# Tuning a minibinder against a GNAT family protein

The target is a GNAT family protein from the Terrabacteria group.

Target sequence: MEQFKNMKIETLSQHNAEAIANDWHYEGVYSFYDMTEDPEDFEEIISPDLRGDRYFQVVNDDELTGYFCIEPLSARKAEIGLGLKPNLTGQGLGLSFLKLIEHFVLQHQKYQTLVLSVVAFNERAIKVYIKAGYVKVGTEMVASNNSEYEFILMEKNVSRQVDEMNH

Starting binder sequence: MKFKSLNMSKEEAKKYLDEVVDEYGPKITDPKDKKKFYFDFSQYVKEFKDEEVASYARRALARLRKAFGLPKYSKRF

A model of the two together, with the target as the first chain:
Amino acid sequence: MEQFKNMKIETLSQHNAEAIANDWHYEGVYSFYDMTEDPEDFEEIISPDLRGDRYFQVVNDDELTGYFCIEPLSARKAEIGLGLKPNLTGQGLGLSFLKLIEHFVLQHQKYQTLVLSVVAFNERAIKVYIKAGYVKVGTEMVASNNSEYEFILMEKNVSRQVDEMNH
Amino acid sequence: MKFKSLNMSKEEAKKYLDEVVDEYGPKITDPKDKKKFYFDFSQYVKEFKDEEVASYARRALARLRKAFGLPKYSKRF
Repeated sequence: MEQFKNMKIETLSQHNAEAIANDWHYEGVYSFYDMTEDPEDFEEIISPDLRGDRYFQVVNDDELTGYFCIEPLSARKAEIGLGLKPNLTGQGLGLSFLKLIEHFVLQHQKYQTLVLSVVAFNERAIKVYIKAGYVKVGTEMVASNNSEYEFILMEKNVSRQVDEMNH
Repeated sequence: MKFKSLNMSKEEAKKYLDEVVDEYGPKITDPKDKKKFYFDFSQYVKEFKDEEVASYARRALARLRKAFGLPKYSKRF
């Protein structure tokens, strides 16, 4: 976890929300994740009333490195969304970033089950989620980026990690 | 449910979009019906050509998603 040694997690600021929405651009097929290509996500992250207090920024040594959001689905279940700064992707940081989010949920949130959805072509992310202990629970065809995409729904019961954290 | 035709003023469209979220949405309680209503609304909101109304419609869609407790299909890179 040296990449997150001096990390701080805090509510996503308007400044950083606008930077992520306007300036974060991914290469190749991963440009699917550019918020400039996704008007619905763009509108949500830049609008304080829609974003609320469910979006978080990860800052390491005053540098924005990533963000995540926690969207309630039920009393004990939430969907998470996450993103690493584009220049930090493809460097093997996905698993440690995801574990950082899970730790935050265990320490600061009430959710026992986390849900991820991932577009089926993103094999890199799917491998990270499987390695982190998520299991596929379904698929859905979802309208995104002016088309339809197959999304894989994955779940993990994070409350079972308490024993591991106590060692 | 069939949504209103797009032959509306900007103000009529915004008022109708609020009505969908605030009046029709709460009447839907079955989870399968919520998913279908949300999907149908998501297709409807894409038909607005005026950017002011389209932006408002995307905000209404997000409000409905949150009210229904449905996933946003989060992004990962």

The structures and the effect of every sequence change are computed predictions, not measurements.

## The binder's helices and the loop beyond them

Problem: Round 1 makes the substitution R65N in binder helix 3. Can asparagine stand in for arginine?

Solution: The variant ranks worse, so the starting design remains the parent sequence, the best so far. Binder R65 forms salt bridges with target E44 and E71, whereas the variant cannot be placed confidently on the target. A short, neutral amide probably cannot replace those bridges.

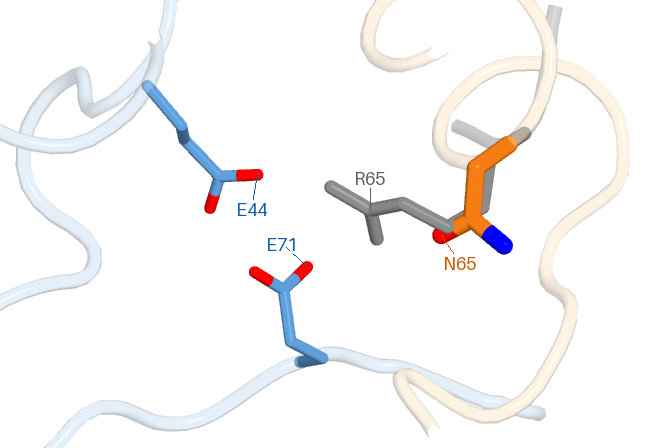
R65N beside target E44 and E71, with the old side chain gray, the new one orange and target residues blue. Throughout, dashed lines are the polar contacts of just the one model drawn; the text follows the consensus of the predictions, so the two can differ.

Problem: What does Q43K, in binder helix 2, do in round 2?

Solution: Computed binding goes up, and Q43K joins the parent sequence. The glutamine only grazes target A143, and the lysine finds no lasting partner. Elsewhere, binder K46 gains a salt bridge to target E40, while binder K75 loses its hydrogen bond to target S144. Direct contacts do not explain the gain, though extra positive charge may suit this acidic surface.

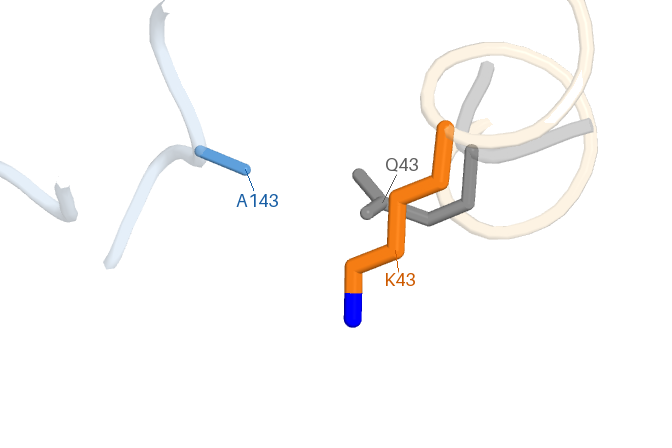
Q43K shown with target A143.

Problem: Round 3 puts an aromatic ring into binder helix 3 with R59Y. How does it fare?

Solution: It underperforms in silico. Binder R59 rests against target E43 and L50, hydrogen-bonds to S47 and forms a salt bridge with D49. Tyrosine still reaches target L50 and hydrogen-bonds to D49, but carries no charge. Binder R58 also loses its bridge to target E43, so fewer ion pairs may be the cause.

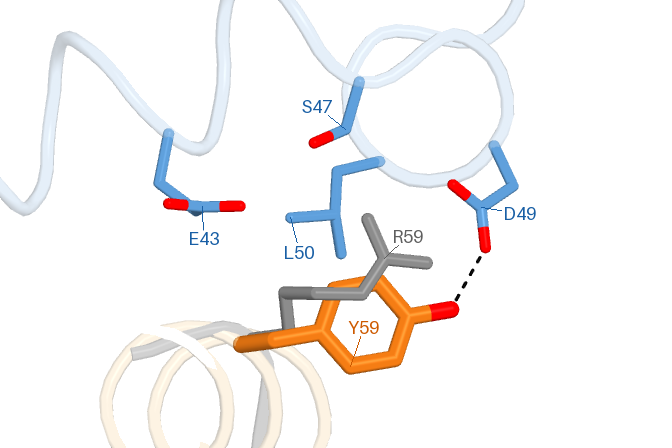
R59Y among target E43, S47, D49 and L50.

Problem: Round 4 tries K72F in the binder's C-terminal loop. What follows?

Solution: Computed binding holds about level, and the parent sequence keeps K72. The lysine hydrogen-bonds to target Y55 and lies against E71, while phenylalanine leans on target D41 and E44 instead. Both make a backbone hydrogen bond to target E79, which may explain the tolerance.

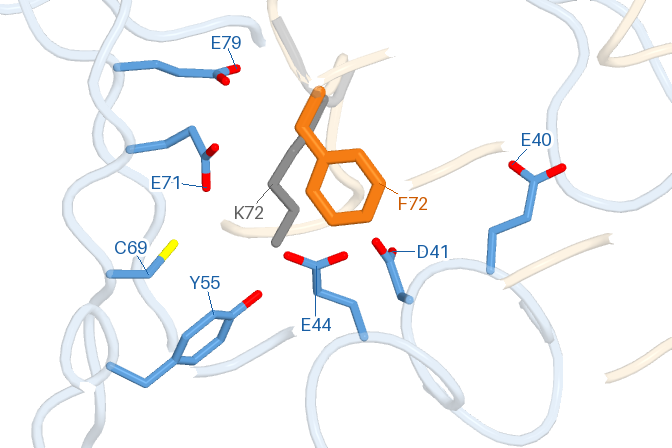
K72F with target D41, E44, Y55, E71 and E79.

Problem: What happens when round 5 combines R59V and L61F in binder helix 3?

Solution: The pair ranks far worse, and no reliable bound arrangement emerges. Valine cannot reproduce the polar links from binder R59 to target S47 and D49, and phenylalanine adds bulk where binder L61 only brushes target E40. Either substitution could be responsible.

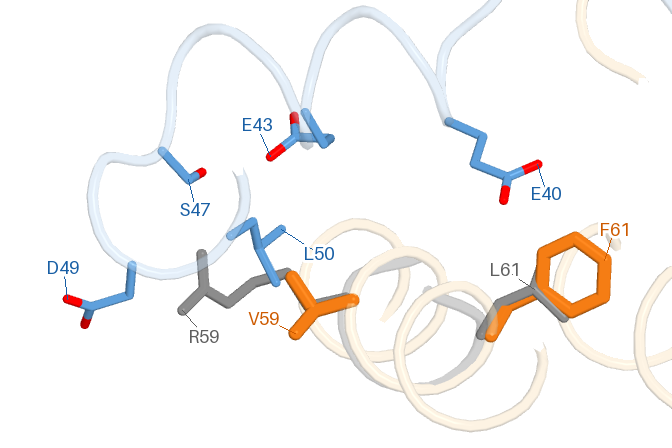
R59V and L61F near target E40, E43, S47, D49 and L50.

Problem: Round 6 gives the binder two tyrosines, R65Y in helix 3 and P71Y in the loop. What is the effect?

Solution: Computed binding goes down sharply, and the binder's placement becomes uncertain. Binder P71 has only marginal contact with target L73 and E79, whereas binder R65 bridges target E44 and E71. Losing that arginine is a plausible cause, as in round 1, but the proline substitution may contribute.

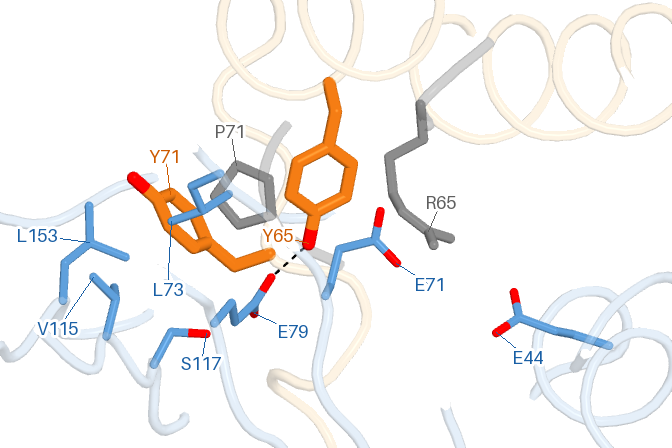
R65Y and P71Y with target E44, E71, L73 and E79.

Problem: Round 7 trims a ring from binder helix 2 with F39A. Does the ranking move?

Solution: It stays about the same, and F39A is not kept. Neither side chain touches the target consistently, which fits the indifference. The salt bridge from binder K46 to target E40 disappears, while one from binder K66 to target E71 appears.

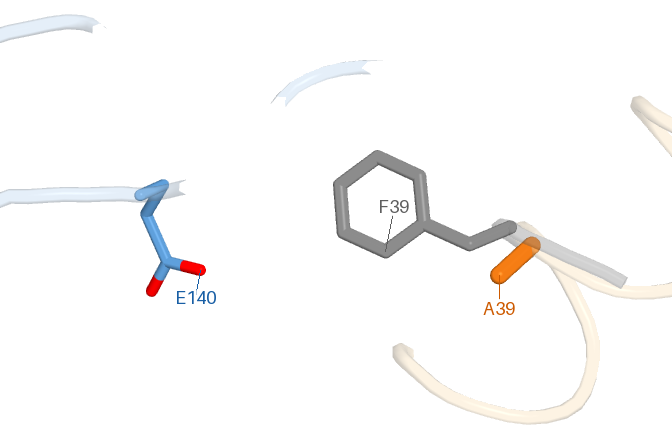
F39A shown with target E140.

## Side chains facing the target's acidic helix

Problem: Round 8 swaps one positive binder residue for another with R65K. How do they compare?

Solution: Lysine underperforms in silico by a wide margin, leaving no trustworthy model of the complex. Charge alone therefore seems insufficient here. Arginine's longer reach and broad guanidinium group may be what lets it engage target E44 and E71 together.

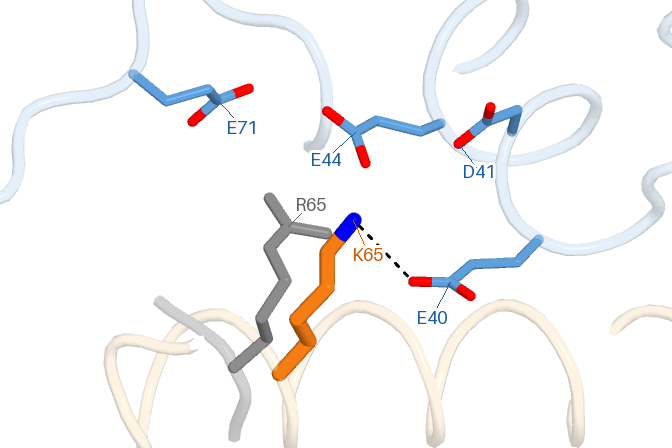
R65K beside target E40, D41, E44 and E71.

Problem: Round 9 pairs K46R in binder helix 2 with R65I in helix 3. What is the net result?

Solution: The design ranks worse. Binder R46 keeps the salt bridge to target E40 and adds a hydrogen bond to the backbone of target A143, but binder I65 makes no stable contact. Binder K72 takes over the bridges to target E44 and E71, apparently without making up the loss. The effect of K46R alone is unknown.

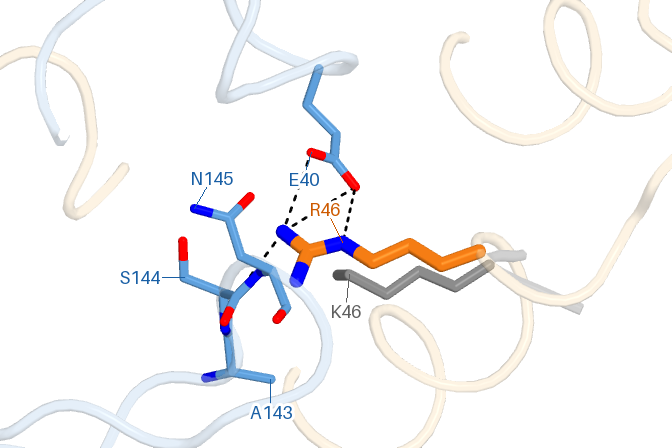
K46R with target E40, A143, S144 and N145.

Problem: How does R58V, in binder helix 3, perform in round 10?

Solution: Computed binding goes down. Binder R58 lies along target P39, E40 and E43 and forms a salt bridge with E43, while the valine variant has no dependable docking position. A small branched side chain probably lacks both the reach and the charge for this patch.

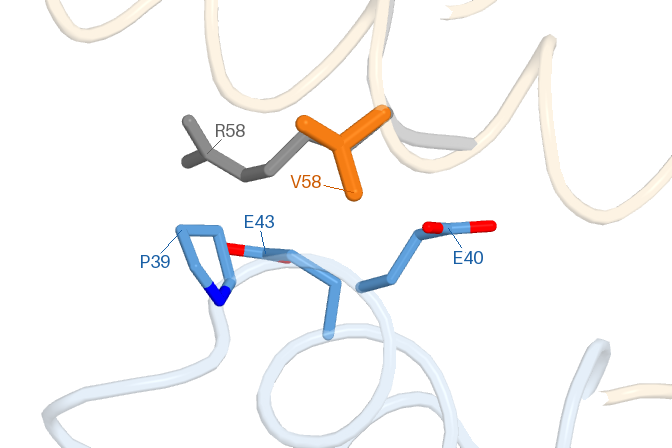
R58V next to target P39, E40 and E43.

Problem: Round 11 makes K46L in binder helix 2. What does leucine do here?

Solution: It ranks far worse, with no convincing placement on the target. Leucine cannot form the salt bridge that binder K46 makes with target E40. Yet round 7 loses that bridge at no evident cost, so this contact alone does not explain the drop. Removing positive charge near an acidic surface may also matter.

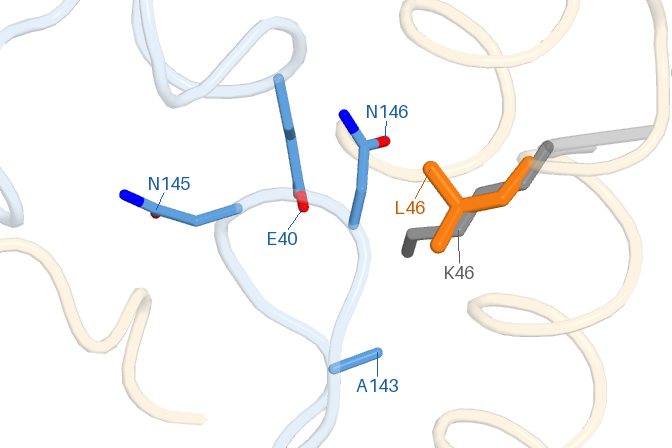
K46L with target E40, A143, N145 and N146.

Problem: Round 12 joins R59N in binder helix 3 to L70F in the loop. Where does this pair land?

Solution: It ranks far worse than the parent sequence, and its bound geometry is unresolved. Binder L70 only skims target L73, whereas binder R59 engages target E43, S47, D49 and L50. The missing arginine is a likely contributor, given round 3, although the two substitutions cannot be separated.

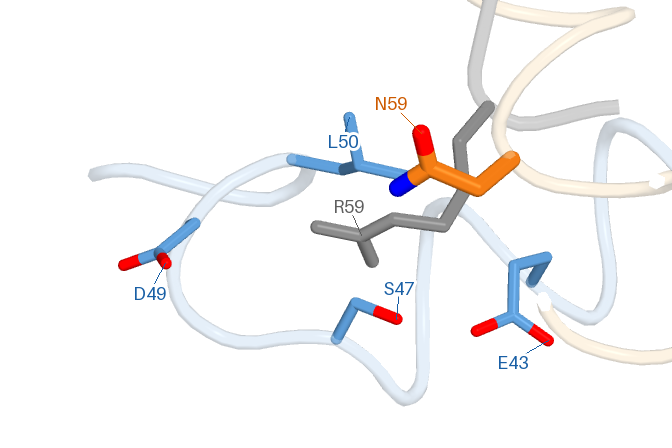
R59N among target E43, S47, D49 and L50.

Problem: What comes of round 13, with K66W in binder helix 3 and P71D in the loop?

Solution: The variant underperforms in silico and cannot be positioned with confidence. Binder K66 sits near the like-charged target R54, but it also bridges target E44 and hydrogen-bonds to the backbone of L50. Tryptophan removes its charge, and binder D71 introduces an acid at a position near target E79. Either could be unfavorable.

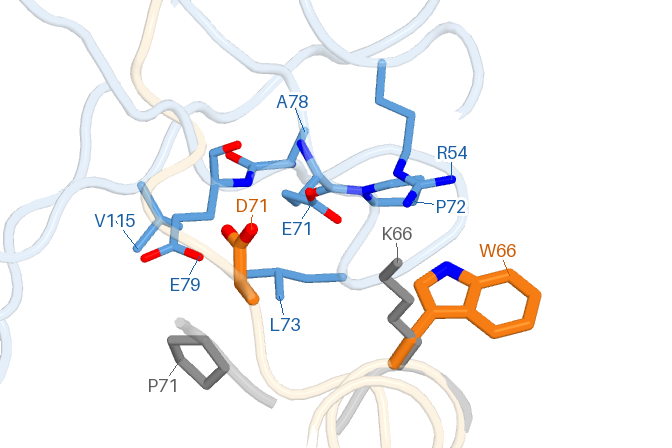
K66W and P71D laid onto the parent sequence's pose, with target R54, E71, L73 and E79.

## The C-terminal loop and the target's strands

Problem: Round 14 tries S74E in the binder loop. How is glutamate received?

Solution: Computed binding goes down. Binder S74 hydrogen-bonds to target D41. Glutamate gains a hydrogen bond to target S144 but brings its negative charge close to target D38 and D41, and the repulsion probably outweighs the new bond.

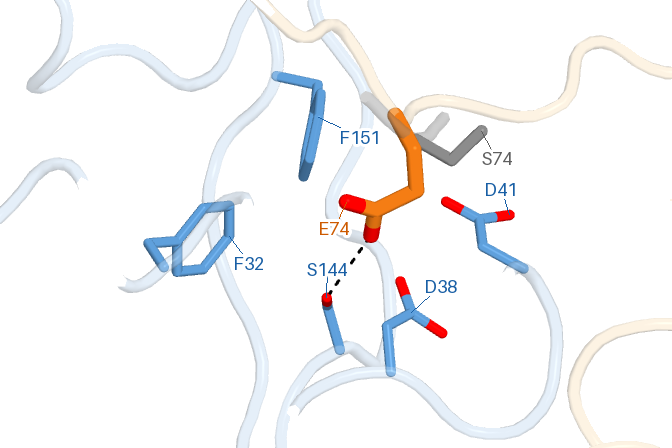
S74E with target F32, D38, D41 and S144.

Problem: Round 15 makes S74R at the same binder position. What does arginine do?

Solution: It outperforms the parent sequence in silico by a large margin and is carried forward. Binder R74 forms salt bridges with target E44 and E71, hydrogen-bonds to Y55 and nestles against strand residues C69, E79 and I80. Its backbone bonds to target E79 and S117. A long cation appears to suit this site despite nearby target R54.

The binder also shifts. Its K35 trades target E140 for E148, and its Y38 gains a hydrogen bond to target E40 as its K46 loses the bridge there.

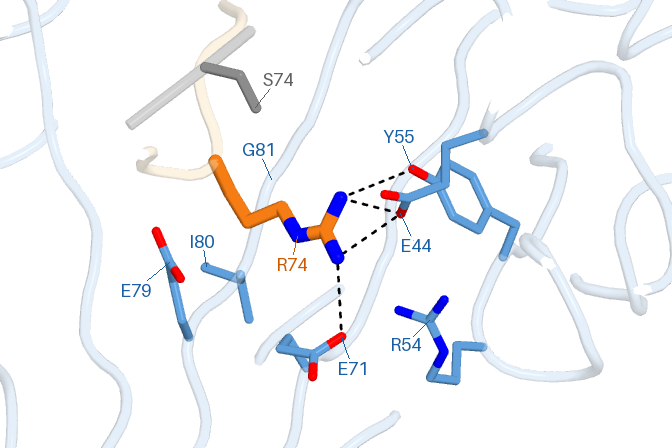
S74R among target E44, R54, Y55, E71, E79 and I80.

## Helix 2, the loop and helix 3

Problem: Round 16 combines K35V and F39N in binder helix 2. What is the outcome?

Solution: The design ranks better, and both substitutions enter the parent sequence. Binder V35 still touches target E148, though the salt bridge is gone. Binder F39, which since the shift lies against target A143, N146 and S147, gives way to an asparagine that keeps the latter two contacts and hydrogen-bonds to the S147 backbone. Binder R76 also gains a salt bridge to target E79 and hydrogen bonds to Y33 and I80. These polar links may explain the gain, but neither substitution can be credited alone.

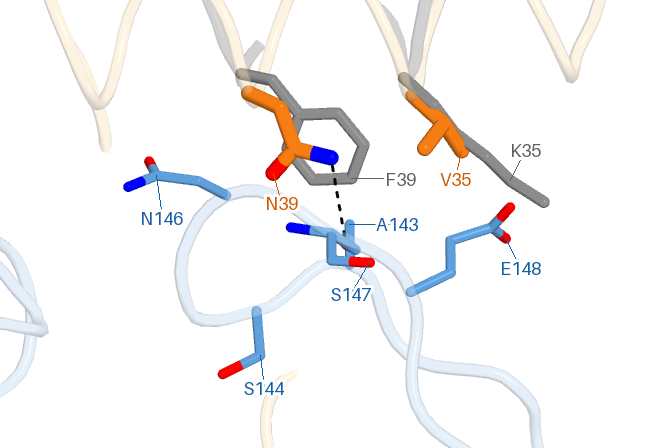
K35V and F39N beside target A143, N146, S147 and E148.

Problem: Round 17 places a ring in the binder loop with R74F. How does it compare?

Solution: Computed binding goes down steeply, and the binder moves. Phenylalanine still lies against target C69, E79, I80 and G81 and keeps the backbone bond to E79, but loses the links by charge to E44 and E71 and the hydrogen bond to Y55. Binder R65 reclaims those glutamates without rescuing the design. Filling this site seems inadequate without arginine's charged tip.

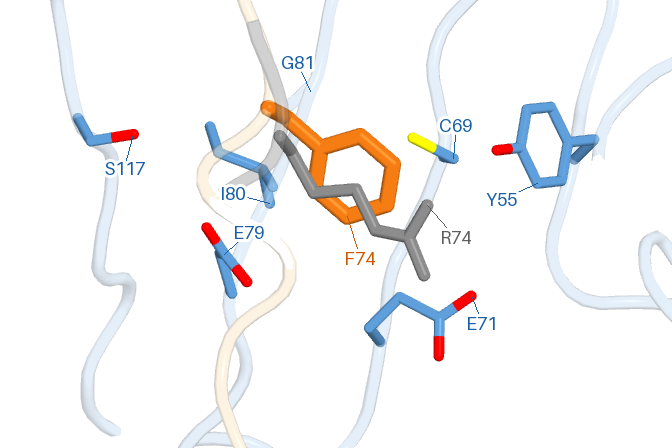
R74F with target Y55, C69, E71, E79, I80 and G81.

Problem: Round 18 tries R58N in binder helix 3. Can a neutral polar side chain serve?

Solution: The variant ranks far worse. Binder R58 contacts target P39 and F42 and forms a salt bridge with E43. Asparagine touches target P39, E40 and E43 without that bridge, and the binder shifts, its helix 2 losing contacts with target A143, N146 and E148. Together with R58V, this suggests that length and positive charge help hold the binder in place.

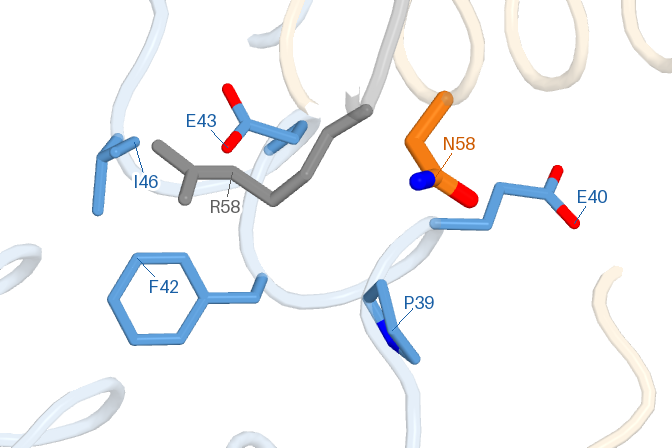
R58N near target P39, E40, F42 and E43.

## The whole interface

The best design overall carries K35V, F39N, Q43K and S74R. It ranks far better than the start, and its interface is predicted with confidence.

Final binder sequence: MKFKSLNMSKEEAKKYLDEVVDEYGPKITDPKDKVKFYNDFSKYVKEFKDEEVASYARRALARLRKAFGLPKYRKRF

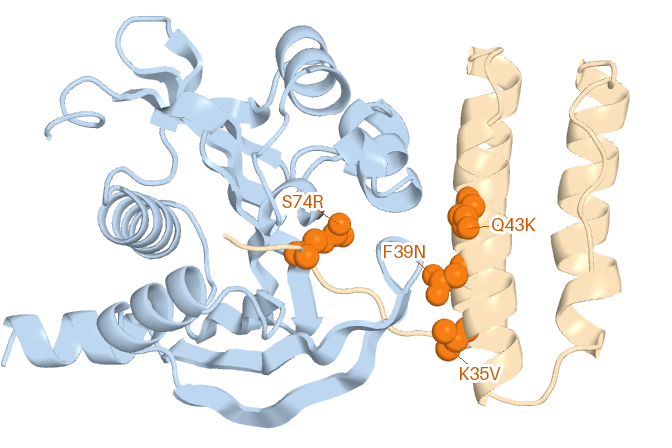
The final complex, with the target pale blue, the binder pale orange and side chains that differ from the start as orange spheres.

The predictions favor a binder that meets this acidic target with long, well-placed positive side chains. The clearest case is binder R74, which pairs with target E44 and E71 while lying against the strands. Its neighbors extend the modelled interface, although none of the following is varied: binder Y73 lies on target V142 and L153, binder K75 bridges target D38, binder R76 bridges target E79, and binder F77 rests on target G83 and T89.

In binder helix 3, the predictions favor arginine at 58 for target E43, at 59 for target E43 and D49, and at 65, which ends up paired with target E40. In its earlier arrangement, even lysine cannot replace binder R65. In helix 2, they favor lysines at 43 and 46, with V35 and N39 as a pair facing target residues 146 to 148.

The choices to avoid, by these predictions, are shortening or neutralizing those helix 3 arginines, putting leucine at binder position 46, and placing glutamate or phenylalanine at binder position 74.